# Reading an antibody interface on an LSM domain-containing protein

The surface this antibody covers combines exposed strand residues, helical segments and nearby loops, with charged side chains set among aromatic and aliphatic ones. It belongs to the target, an LSM domain-containing protein from Acidobacteriota. The binder is an Fv made of VH and VL chains. All structures and effects on binding here are computed from a model's assessment of the interface, and none is measured.

Target sequence: MSNEAKYLRLLADNKTTIVVHLNGGEEFRGYIEYYDKRFIRLTRRGQPNLFIFKHDIKYLYEESNLPERQTA

Starting design: VH: QVQLQESGAELMKPGASVKLSCKTSGYDFFLSYIEWLKQRPGHGLEWVGEIYPDDGVTKYNEKFKGRATFTADTSSNMAYMQLSSLTTEDSAIYYCARLALFGLPRMDYWGQGTSVTVSS VL: DIVMTQSPSSLSVSAGEKVTLSCKSSQSLVRGSHKIYLLAWYQQKPGQAPKLLIYGASYRDSGVPDRFTGSGSGTDFTLTISSVQAEDLAVYYCQNLVSNPYTFGAGTKLELK

Computed backbone of the complex, before any changes:
């Protein structure tokens, strides 16, 4: 099992809050409910849950590891 | 150890096609892109495009669309770029690099580059 | 396309000196509600592939010495080398990672006297 696959499993098991940025500029916040080869299922509080294709993801990060906020 | 190993130098004639390879090791193609870049002497770096190897979805710089074709074979950890209708302007060093999908975007590992020479 | 403009085109310094390299983008590189700047810096030594130094404008890649510092915001970014060493002889590139095409600056060549 690759380090990346282990990392995604930990995120899902721990329900770690992540921020997902798509190639089109969309931003979503939630945790991974489950995932497969092609997509992740993102659960969001008070908003519809999403299926996100992995190839649409530009990047994602744990919210708790967020770089210091910069004022625009 | 993440490594990207590119194919050897190519000597080509105008009008020909070339296929470059990029062998990856030390990581899973999962949640990462392979980027292709061009560097001509004295012209810096230019983005050719990218492929998501797991499903083969590609994006191309418009300058290369129609001439560049990216493919990948996850069973052999190989990514390929084919460039057709070569001209002397295509003489360059071509790199493959990994774009990290987890964390902030960055091209954190690069191949050593493949020299392509197109002689008139 | 986002144009990346680097200055100076080259500079020559003595070992131990502090240098500051400039990178300006034609559009803001800020993205997301957390205001992250999607800019990277690379070092390319003669005959080698580029090596990642800085990402997110200010975060050093693993193994990059502390003397390399990235900073800036909006459209104006800098790479500072606090005490230049002989092994820092290279061309330095900045890169837009906001949108395709992922454009690079023309580079700054650092030479030692």
């Amino acid at each position: 099992m690759s380090n990346e696959a282990k990392y995604l499993r930990l995120l899902a098991d721990n329900k770690t809050t992540i921020v997902v940025h798509l190639n089109g500029g969309e931003e979503f916040r939630g945790y991974i409910e489950y995932y497969d080869k092609r997509f992740i299922r993102l659960t969001r509080r008070g908003q519809p849950n999403l299926f996100i294709f992995k190839h649409d993801i530009k990047y994602l990060y744990e919210e708790s590891n967020l770089p210091e906020r910069q004022t625009a | 150890q993440v490594q990207l190993q590119e194919s050897g130098a190519e000597l080509m004639k105008p009008g020909a096609s070339v296929k470059l390879s990029c062998k990856t090791s030390g990581y899973d193609f999962f949640l990462s892109y392979i980027e292709w870049l061009k560097q001509r002497p004295g012209h810096g770096l230019e983005w050719v495009g990218e492929i998501y190897p797991d499903d083969g979805v590609t994006k191309y710089n418009e300058k290369f669309k129609g001439r560049a074709t990216f493919t990948a074979d996850t069973s052999s950890n190989m990514a390929y770029m084919q460039l057709s209708s070569l001209t002397t302007e295509d003489s360059a060093i071509y790199y493959c690099a990994r774009l990290a999908l987890f964390g902030l975007p960055r091209m954190d590992y690069w191949g050593q580059g493949t020299s392509v020479t197109v002689s008139s | 396309d986002i144009v990346m403009t680097q200055s100076p085109s080259s500079l020559s310094v003595s070992a131990g000196e502090k240098v500051t390299l400039s990178c300006k983008s034609s559009q803001s590189l800020v993205r997301g509600s957390h205001k992250i700047y999607l800019l990277a810096w690379y070092q390319q030594k003669p005959g080698q592939a580029p090596k990642l130094l800085i990402y997110g404008a200010s975060y050093r890649d693993s193994g990059v010495p502390d003397r390399f510092t990235g900073s800036g915001s909006g459209t104006d970014f800098t790479l500072t080398i606090s005490s230049v060493q002989a092994e820092d002889l290279a061309v330095y590139y900045c890169q837009n990672l906001v949108s395709n095409p992922y454009t690079f600056g023309a580079g700054t060549k650092l030479e030692l006297k």

Numbering is sequential along each chain rather than by an antibody scheme. Binder residues carry VH or VL, and residues without that label belong to the target. Each step applies its swaps to the running best.

## Step 1: VL G32L

How does VL G32L rate as a modification to binding?

Prediction: Harmful, most likely. VL Gly32, in CDR-L1, only grazes His21 and Glu27. Leucine rests against Glu27, but neighbouring VL Ser33 loses its hydrogen bonds to that residue, and VH Leu104 leaves target Tyr59. A new salt bridge from VH Glu50 to Lys58 does not compensate. The added bulk may disturb the loop's polar fit, and the swap is dropped.

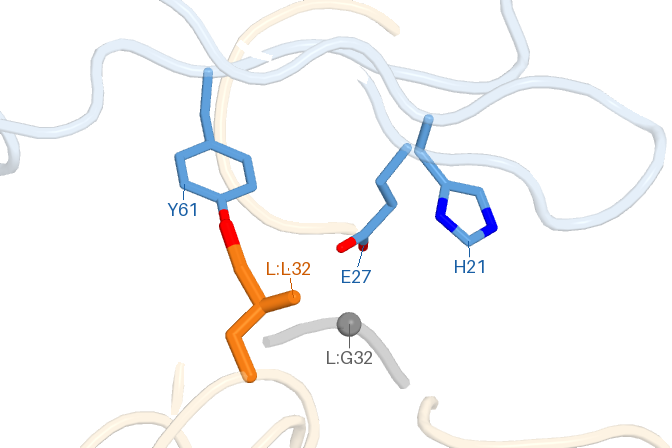
VL G32L near His21, Glu27 and Tyr61, with the old side chain gray, the new one orange and target residues blue. Only one of the repeated predictions is pictured each time, with dashes for its possible hydrogen bonds; the discussion ignores those that don't recur across predictions.

## Step 2: VL H34W

Could VL H34W give the binder a tighter hold on the target?

Prediction: No, a looser hold is expected. VL His34, also in CDR-L1, lies against Tyr61 and Leu66. Tryptophan keeps Leu66 and reaches Glu63 and Arg69, but gives up Tyr61. The larger ring may be unable to settle where histidine sits, and histidine stays.

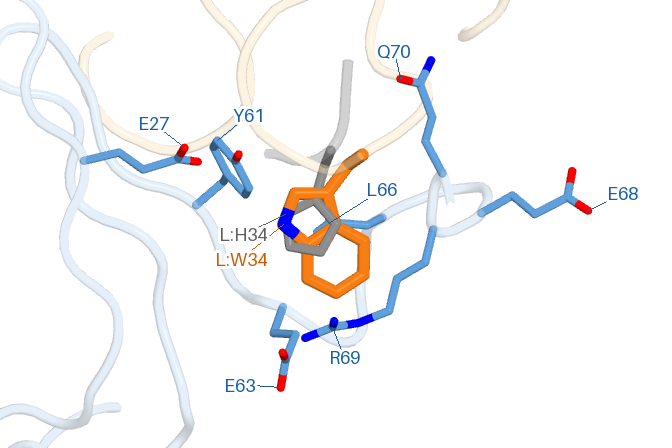
VL H34W with target residues including Tyr61, Glu63, Leu66 and Arg69.

## Step 3: VH R98Y and VL I36P

True or false: relative to the running best, VH R98Y with VL I36P would favor binding.

Prediction: False; the pair is expected to disfavor it. VH Arg98 in CDR-H3 forms a salt bridge with Glu4, while VL Ile36 in CDR-L1 brushes Tyr61 and Leu66. The variant cannot be placed reliably, so its contacts are unknown. Removing the charge or constraining the loop with proline could each be costly. Neither swap is kept.

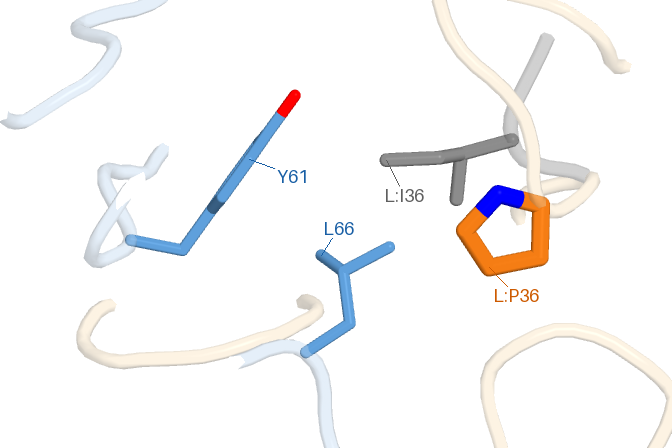
VL I36P near Tyr61 and Leu66.

## Step 4: VL G32I

Gain, loss or no change from VL G32I?

Prediction: Loss. No dependable bound structure emerges to compare with glycine's light touch on His21 and Glu27. Since leucine also fares worse here, the site may need glycine's small size or backbone freedom. The starting design remains the running best.

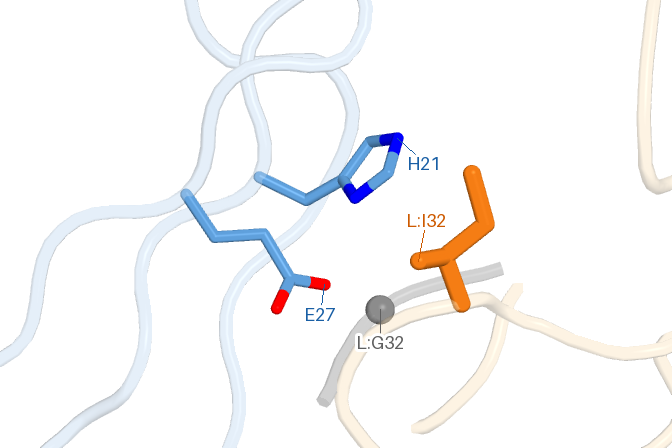
VL G32I beside His21 and Glu27.

## Step 5: VH L101I and VL V98H

How would you describe the impact of VH L101I with VL V98H on binding?

Prediction: Positive, most likely. In CDR-H3, VH Leu101 touches Ile57 and Lys58, whereas isoleucine touches Lys58 and target Tyr59. The backbone hydrogen bond with Leu60 persists. In CDR-L3, VL His98 makes the same backbone hydrogen bond to Lys58 as valine.

Nearby, VL Arg31 comes against Lys58, and VH Leu104 trades Tyr61 for Pro67. Repacking along the strand may explain the gain, though neither swap can be credited alone. Both are carried forward.

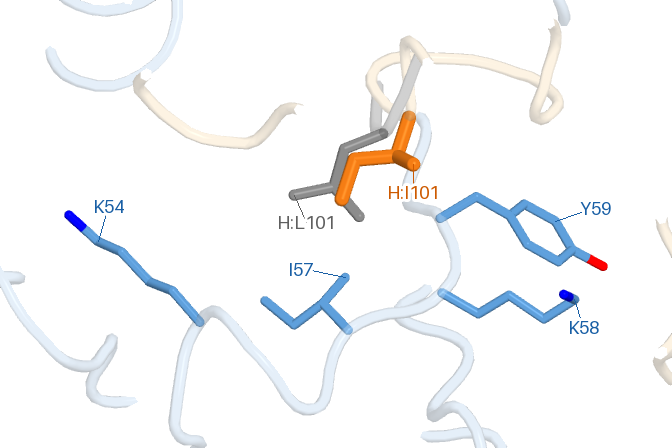
VH L101I among Lys54, Ile57, Lys58 and Tyr59 of the target.

## Step 6: VH L31D

Does VH L31D reduce binding to the target?

Prediction: No, it increases modelled binding. VH Leu31 in CDR-H1 leans on Leu8 and Lys54. Aspartate forms a salt bridge with Lys54, which plausibly outweighs its contact with the like-charged Glu4.

The binder also shifts. VH Phe30 meets Lys37 and Arg38, and VH Asp54 meets Arg38, while VH Asp28 releases Ser2 and VH Val57 releases His55. Some of the benefit may come from this new seating. The swap joins the running best.

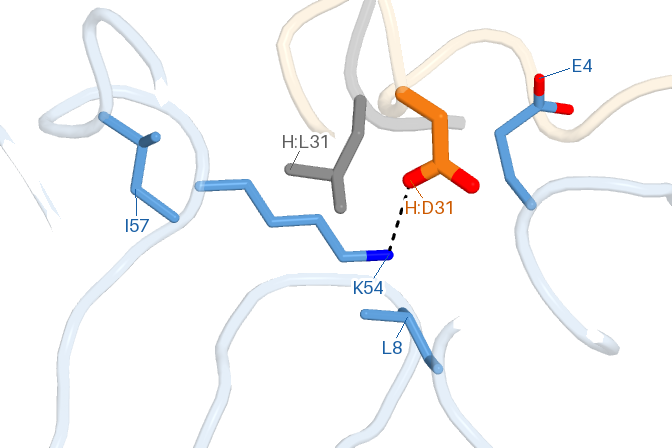
VH L31D with Glu4, Leu8, Lys54 and Ile57.

## Step 7: VH F30D

How does VH F30D rate as a modification to binding?

Prediction: Very harmful, most likely. The ring of VH Phe30 in CDR-H1 lies against Lys37 and Arg38. Aspartate makes a salt bridge with Lys37 but loses Arg38. VH Ile101 gains strand contacts, yet both it and VH Phe102 come away from Lys54.

Lysine and arginine offer long side chains to pack against as well as charge, and a broad ring probably uses that surface better than a short acid. Phenylalanine stays.

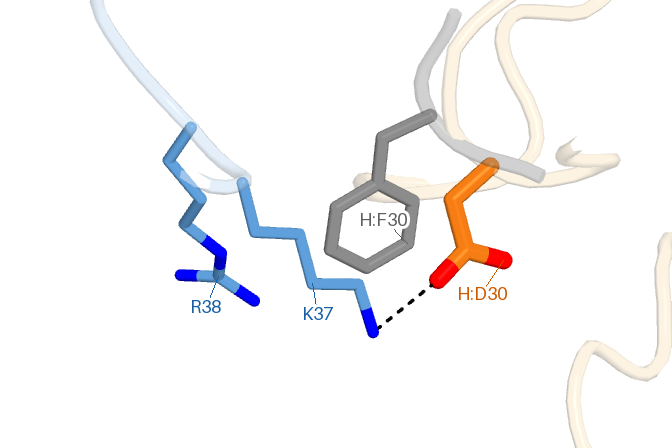
VH F30D next to Lys37 and Arg38.

## Step 8: VL R31E

Could VL R31E give the binder a tighter hold on the target?

Prediction: Yes, a tighter hold is expected. VL Arg31 in CDR-L1 contacts Lys58 and target Tyr59, placing positive charges side by side. Glutamate forms a salt bridge with Lys58, and both touches and hydrogen-bonds to His21 and target Tyr59. Turning repulsion into attraction is the likely benefit.

Elsewhere, VH Ile101 regains its backbone bond with Leu60, and VH Phe102 meets Tyr7. The swap is carried forward.

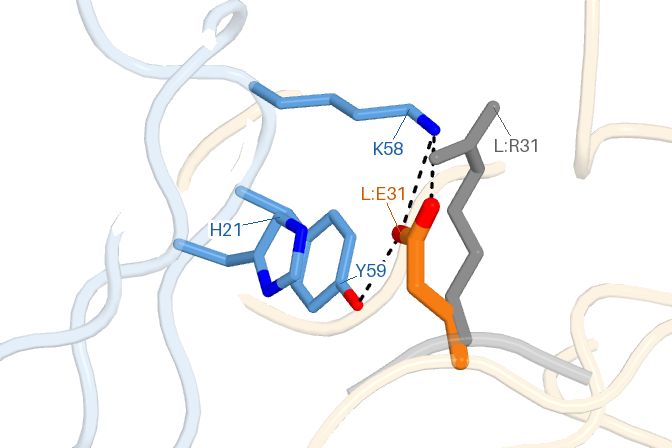
VL R31E with His21, Lys58 and Tyr59 of the target.

## Step 9: VL H34K

True or false: relative to the running best, VL H34K would favor binding.

Prediction: False; computed binding is about the same. Lysine preserves histidine's contacts with Tyr61, Glu63 and Leu66 and adds a salt bridge to Glu63. That attraction may only just repay the cost of shedding water and ordering a flexible side chain. The running best keeps histidine.

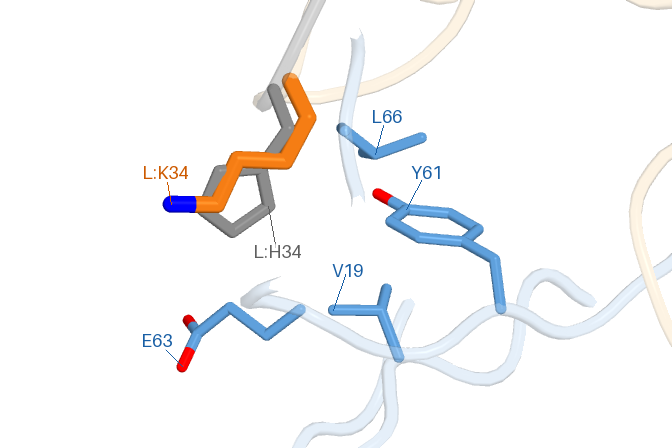
VL H34K near Val19, Tyr61, Glu63 and Leu66.

## Step 10: VH D31L and VL H34K

Gain, loss or no change from VH D31L with VL H34K?

Prediction: Loss. The restored VH Leu31 touches Glu4, Ala5 and Lys54 but cannot form a salt bridge. The binder shifts, recovering Ser2 while VH Phe30 leaves Lys37 and Arg38. VL Lys34 pairs with Glu63 but lacks histidine's packing.

Because VL H34K alone is roughly neutral, losing VH Asp31 is the likelier cause, in agreement with step 6. Both swaps are dropped.

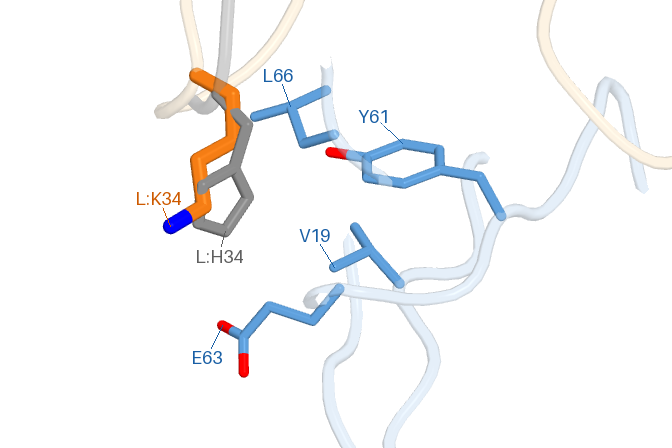
VL H34K in the paired variant, with Val19, Tyr61, Glu63 and Leu66.

## Step 11: VH I101Q and VL H34Y

How would you describe the impact of VH I101Q with VL H34Y on binding?

Prediction: Negative, most likely. VH Gln101 keeps the backbone bond with Leu60 but replaces packing against Ile57 with a hydrogen bond to its backbone. VL Tyr34 holds Leu66 and reaches Arg69, losing Tyr61 and Glu63.

The departure from Tyr61 echoes tryptophan in step 2, although the lost nonpolar contact in CDR-H3 could matter as much. The running best is unchanged.

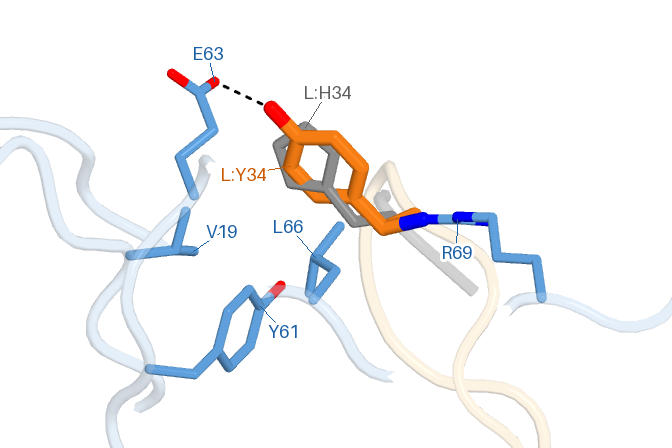
VL H34Y with Val19, Tyr61, Glu63, Leu66 and Arg69.

## Step 12: VH F102L and VH P105M

Does VH F102L with VH P105M reduce binding to the target?

Prediction: Yes, it reduces modelled binding. VH Phe102 in CDR-H3 nestles among Glu4, Tyr7, Leu8, Lys54 and Leu60, and leucine no longer reaches Lys54. VH Met105 keeps proline's contact with target Tyr59 and adds Lys58. Leucine may fill its site less well, or the loop may miss proline's rigidity; this step cannot separate the two. Neither swap is kept.

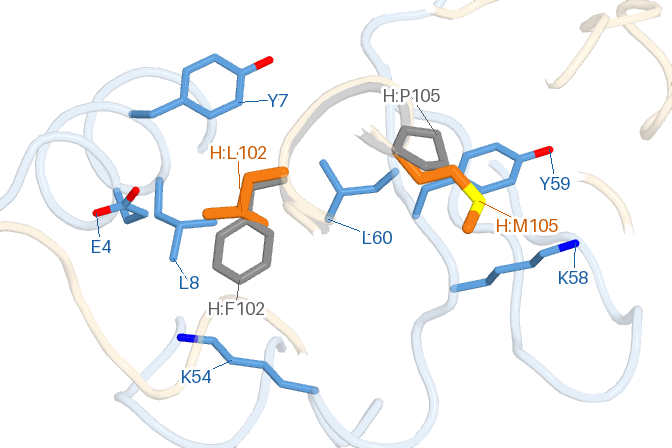
VH F102L and VH P105M with target Glu4, Tyr7, Leu8, Lys54, Lys58, Tyr59 and Leu60.

## Step 13: VL K35R and VL L38S

How does VL K35R with VL L38S rate as a modification to binding?

Prediction: Harmful, most likely. In CDR-L1, VL Lys35 has no lasting target contact, whereas arginine presses against the like-charged Arg69. VL Leu38 touches target Tyr59, and the shorter serine does not. VL Glu31 also loses His21, and VH Phe102 loses Tyr7. Repulsion and lost packing are both plausible costs, and the pair is set aside.

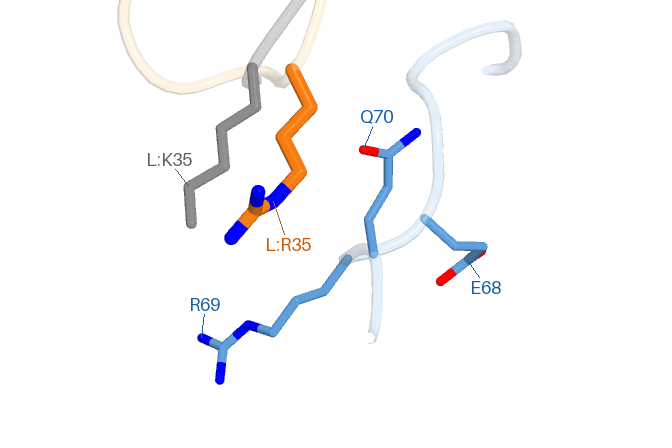
VL K35R beside Glu68, Arg69 and Gln70.

## Step 14: VH D28Y and VH G103H

Could VH D28Y with VH G103H give the binder a tighter hold on the target?

Prediction: No, a much looser hold is expected. VH Asp28 in CDR-H1 hardly reaches Lys37, while tyrosine rests against it. In CDR-H3, VH His103 retains glycine's backbone bond with Leu60. Elsewhere, VH Tyr52 loses Lys54.

These contacts do not explain so large a drop. Strain from adding a side chain where the backbones meet is possible, but neither swap is tested alone. Both are dropped.

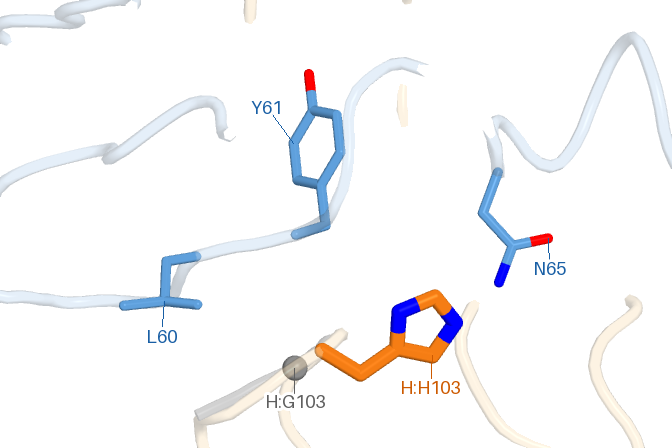
VH G103H near Leu60, Tyr61 and Asn65.

## Step 15: VL E31D and VL L38Y

True or false: relative to the running best, VL E31D with VL L38Y would favor binding.

Prediction: False; the pair is expected to disfavor it strongly. VL Asp31 keeps the salt bridge with Lys58 but loses glutamate's hydrogen bonds and packing with His21 and target Tyr59. VL Tyr38 still touches target Tyr59 and adds a hydrogen bond, while VH Leu104 loses that residue and VL His34 loses Glu63. The acid may be too short, the new ring may crowd its neighbours, or both. Neither is kept.

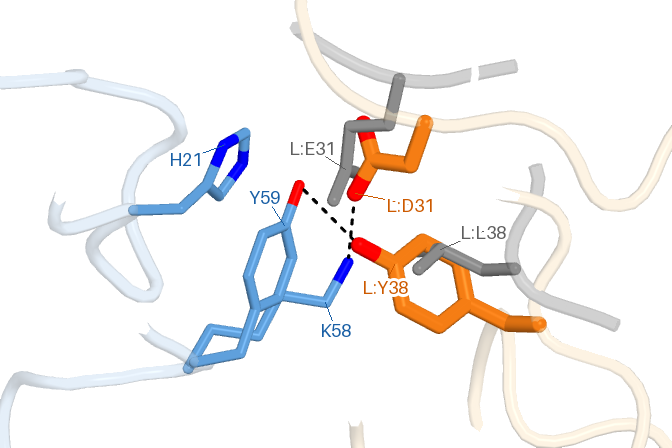
VL E31D and VL L38Y with His21, Lys58 and Tyr59 of the target.

## The resulting design

The overall best is the design from step 8, carrying VH L31D, VH L101I, VL R31E and VL V98H. Its predicted binding is far better than the start's, and its interface is modelled with confidence.

Final design: VH: QVQLQESGAELMKPGASVKLSCKTSGYDFFDSYIEWLKQRPGHGLEWVGEIYPDDGVTKYNEKFKGRATFTADTSSNMAYMQLSSLTTEDSAIYYCARLAIFGLPRMDYWGQGTSVTVSS VL: DIVMTQSPSSLSVSAGEKVTLSCKSSQSLVEGSHKIYLLAWYQQKPGQAPKLLIYGASYRDSGVPDRFTGSGSGTDFTLTISSVQAEDLAVYYCQNLHSNPYTFGAGTKLELK

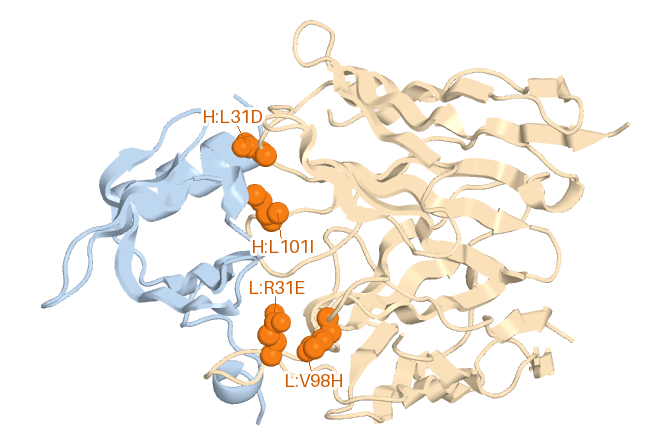
The whole final complex, with the target pale blue, the binder pale orange and side chains that differ from the start as orange spheres.

## What this target wants from a binder

The predictions favor acids placed against particular lysines: VH Asp31 for Lys54, and VL Glu31 for Lys58, with enough reach to bond to His21 and target Tyr59 too. VH Asp54 and VH Arg98 add salt bridges to Arg38 and Glu4. Charge matching has limits, since Lys37 and Arg38 favor aromatic VH Phe30 over an acid, and an added bridge to Glu63 brings no clear gain.

In the favored model, CDR-H3 holds the centre. VH Ile101 and VH Gly103 bond to the Leu60 backbone, VH Phe102 sets its ring by Tyr7 and Leu8, and nonpolar VH Leu104, VH Pro105 and VL Leu38 cover target Tyr59. Support for these side chains comes from contacts or paired swaps, so it is less direct.

In CDR-L1, the predictions favor glycine at VL position 32 and a residue at VL position 34 that stays against Tyr61. They argue against bulky aliphatic side chains at the former, large aromatic rings at the latter, and positive charge beside Lys58.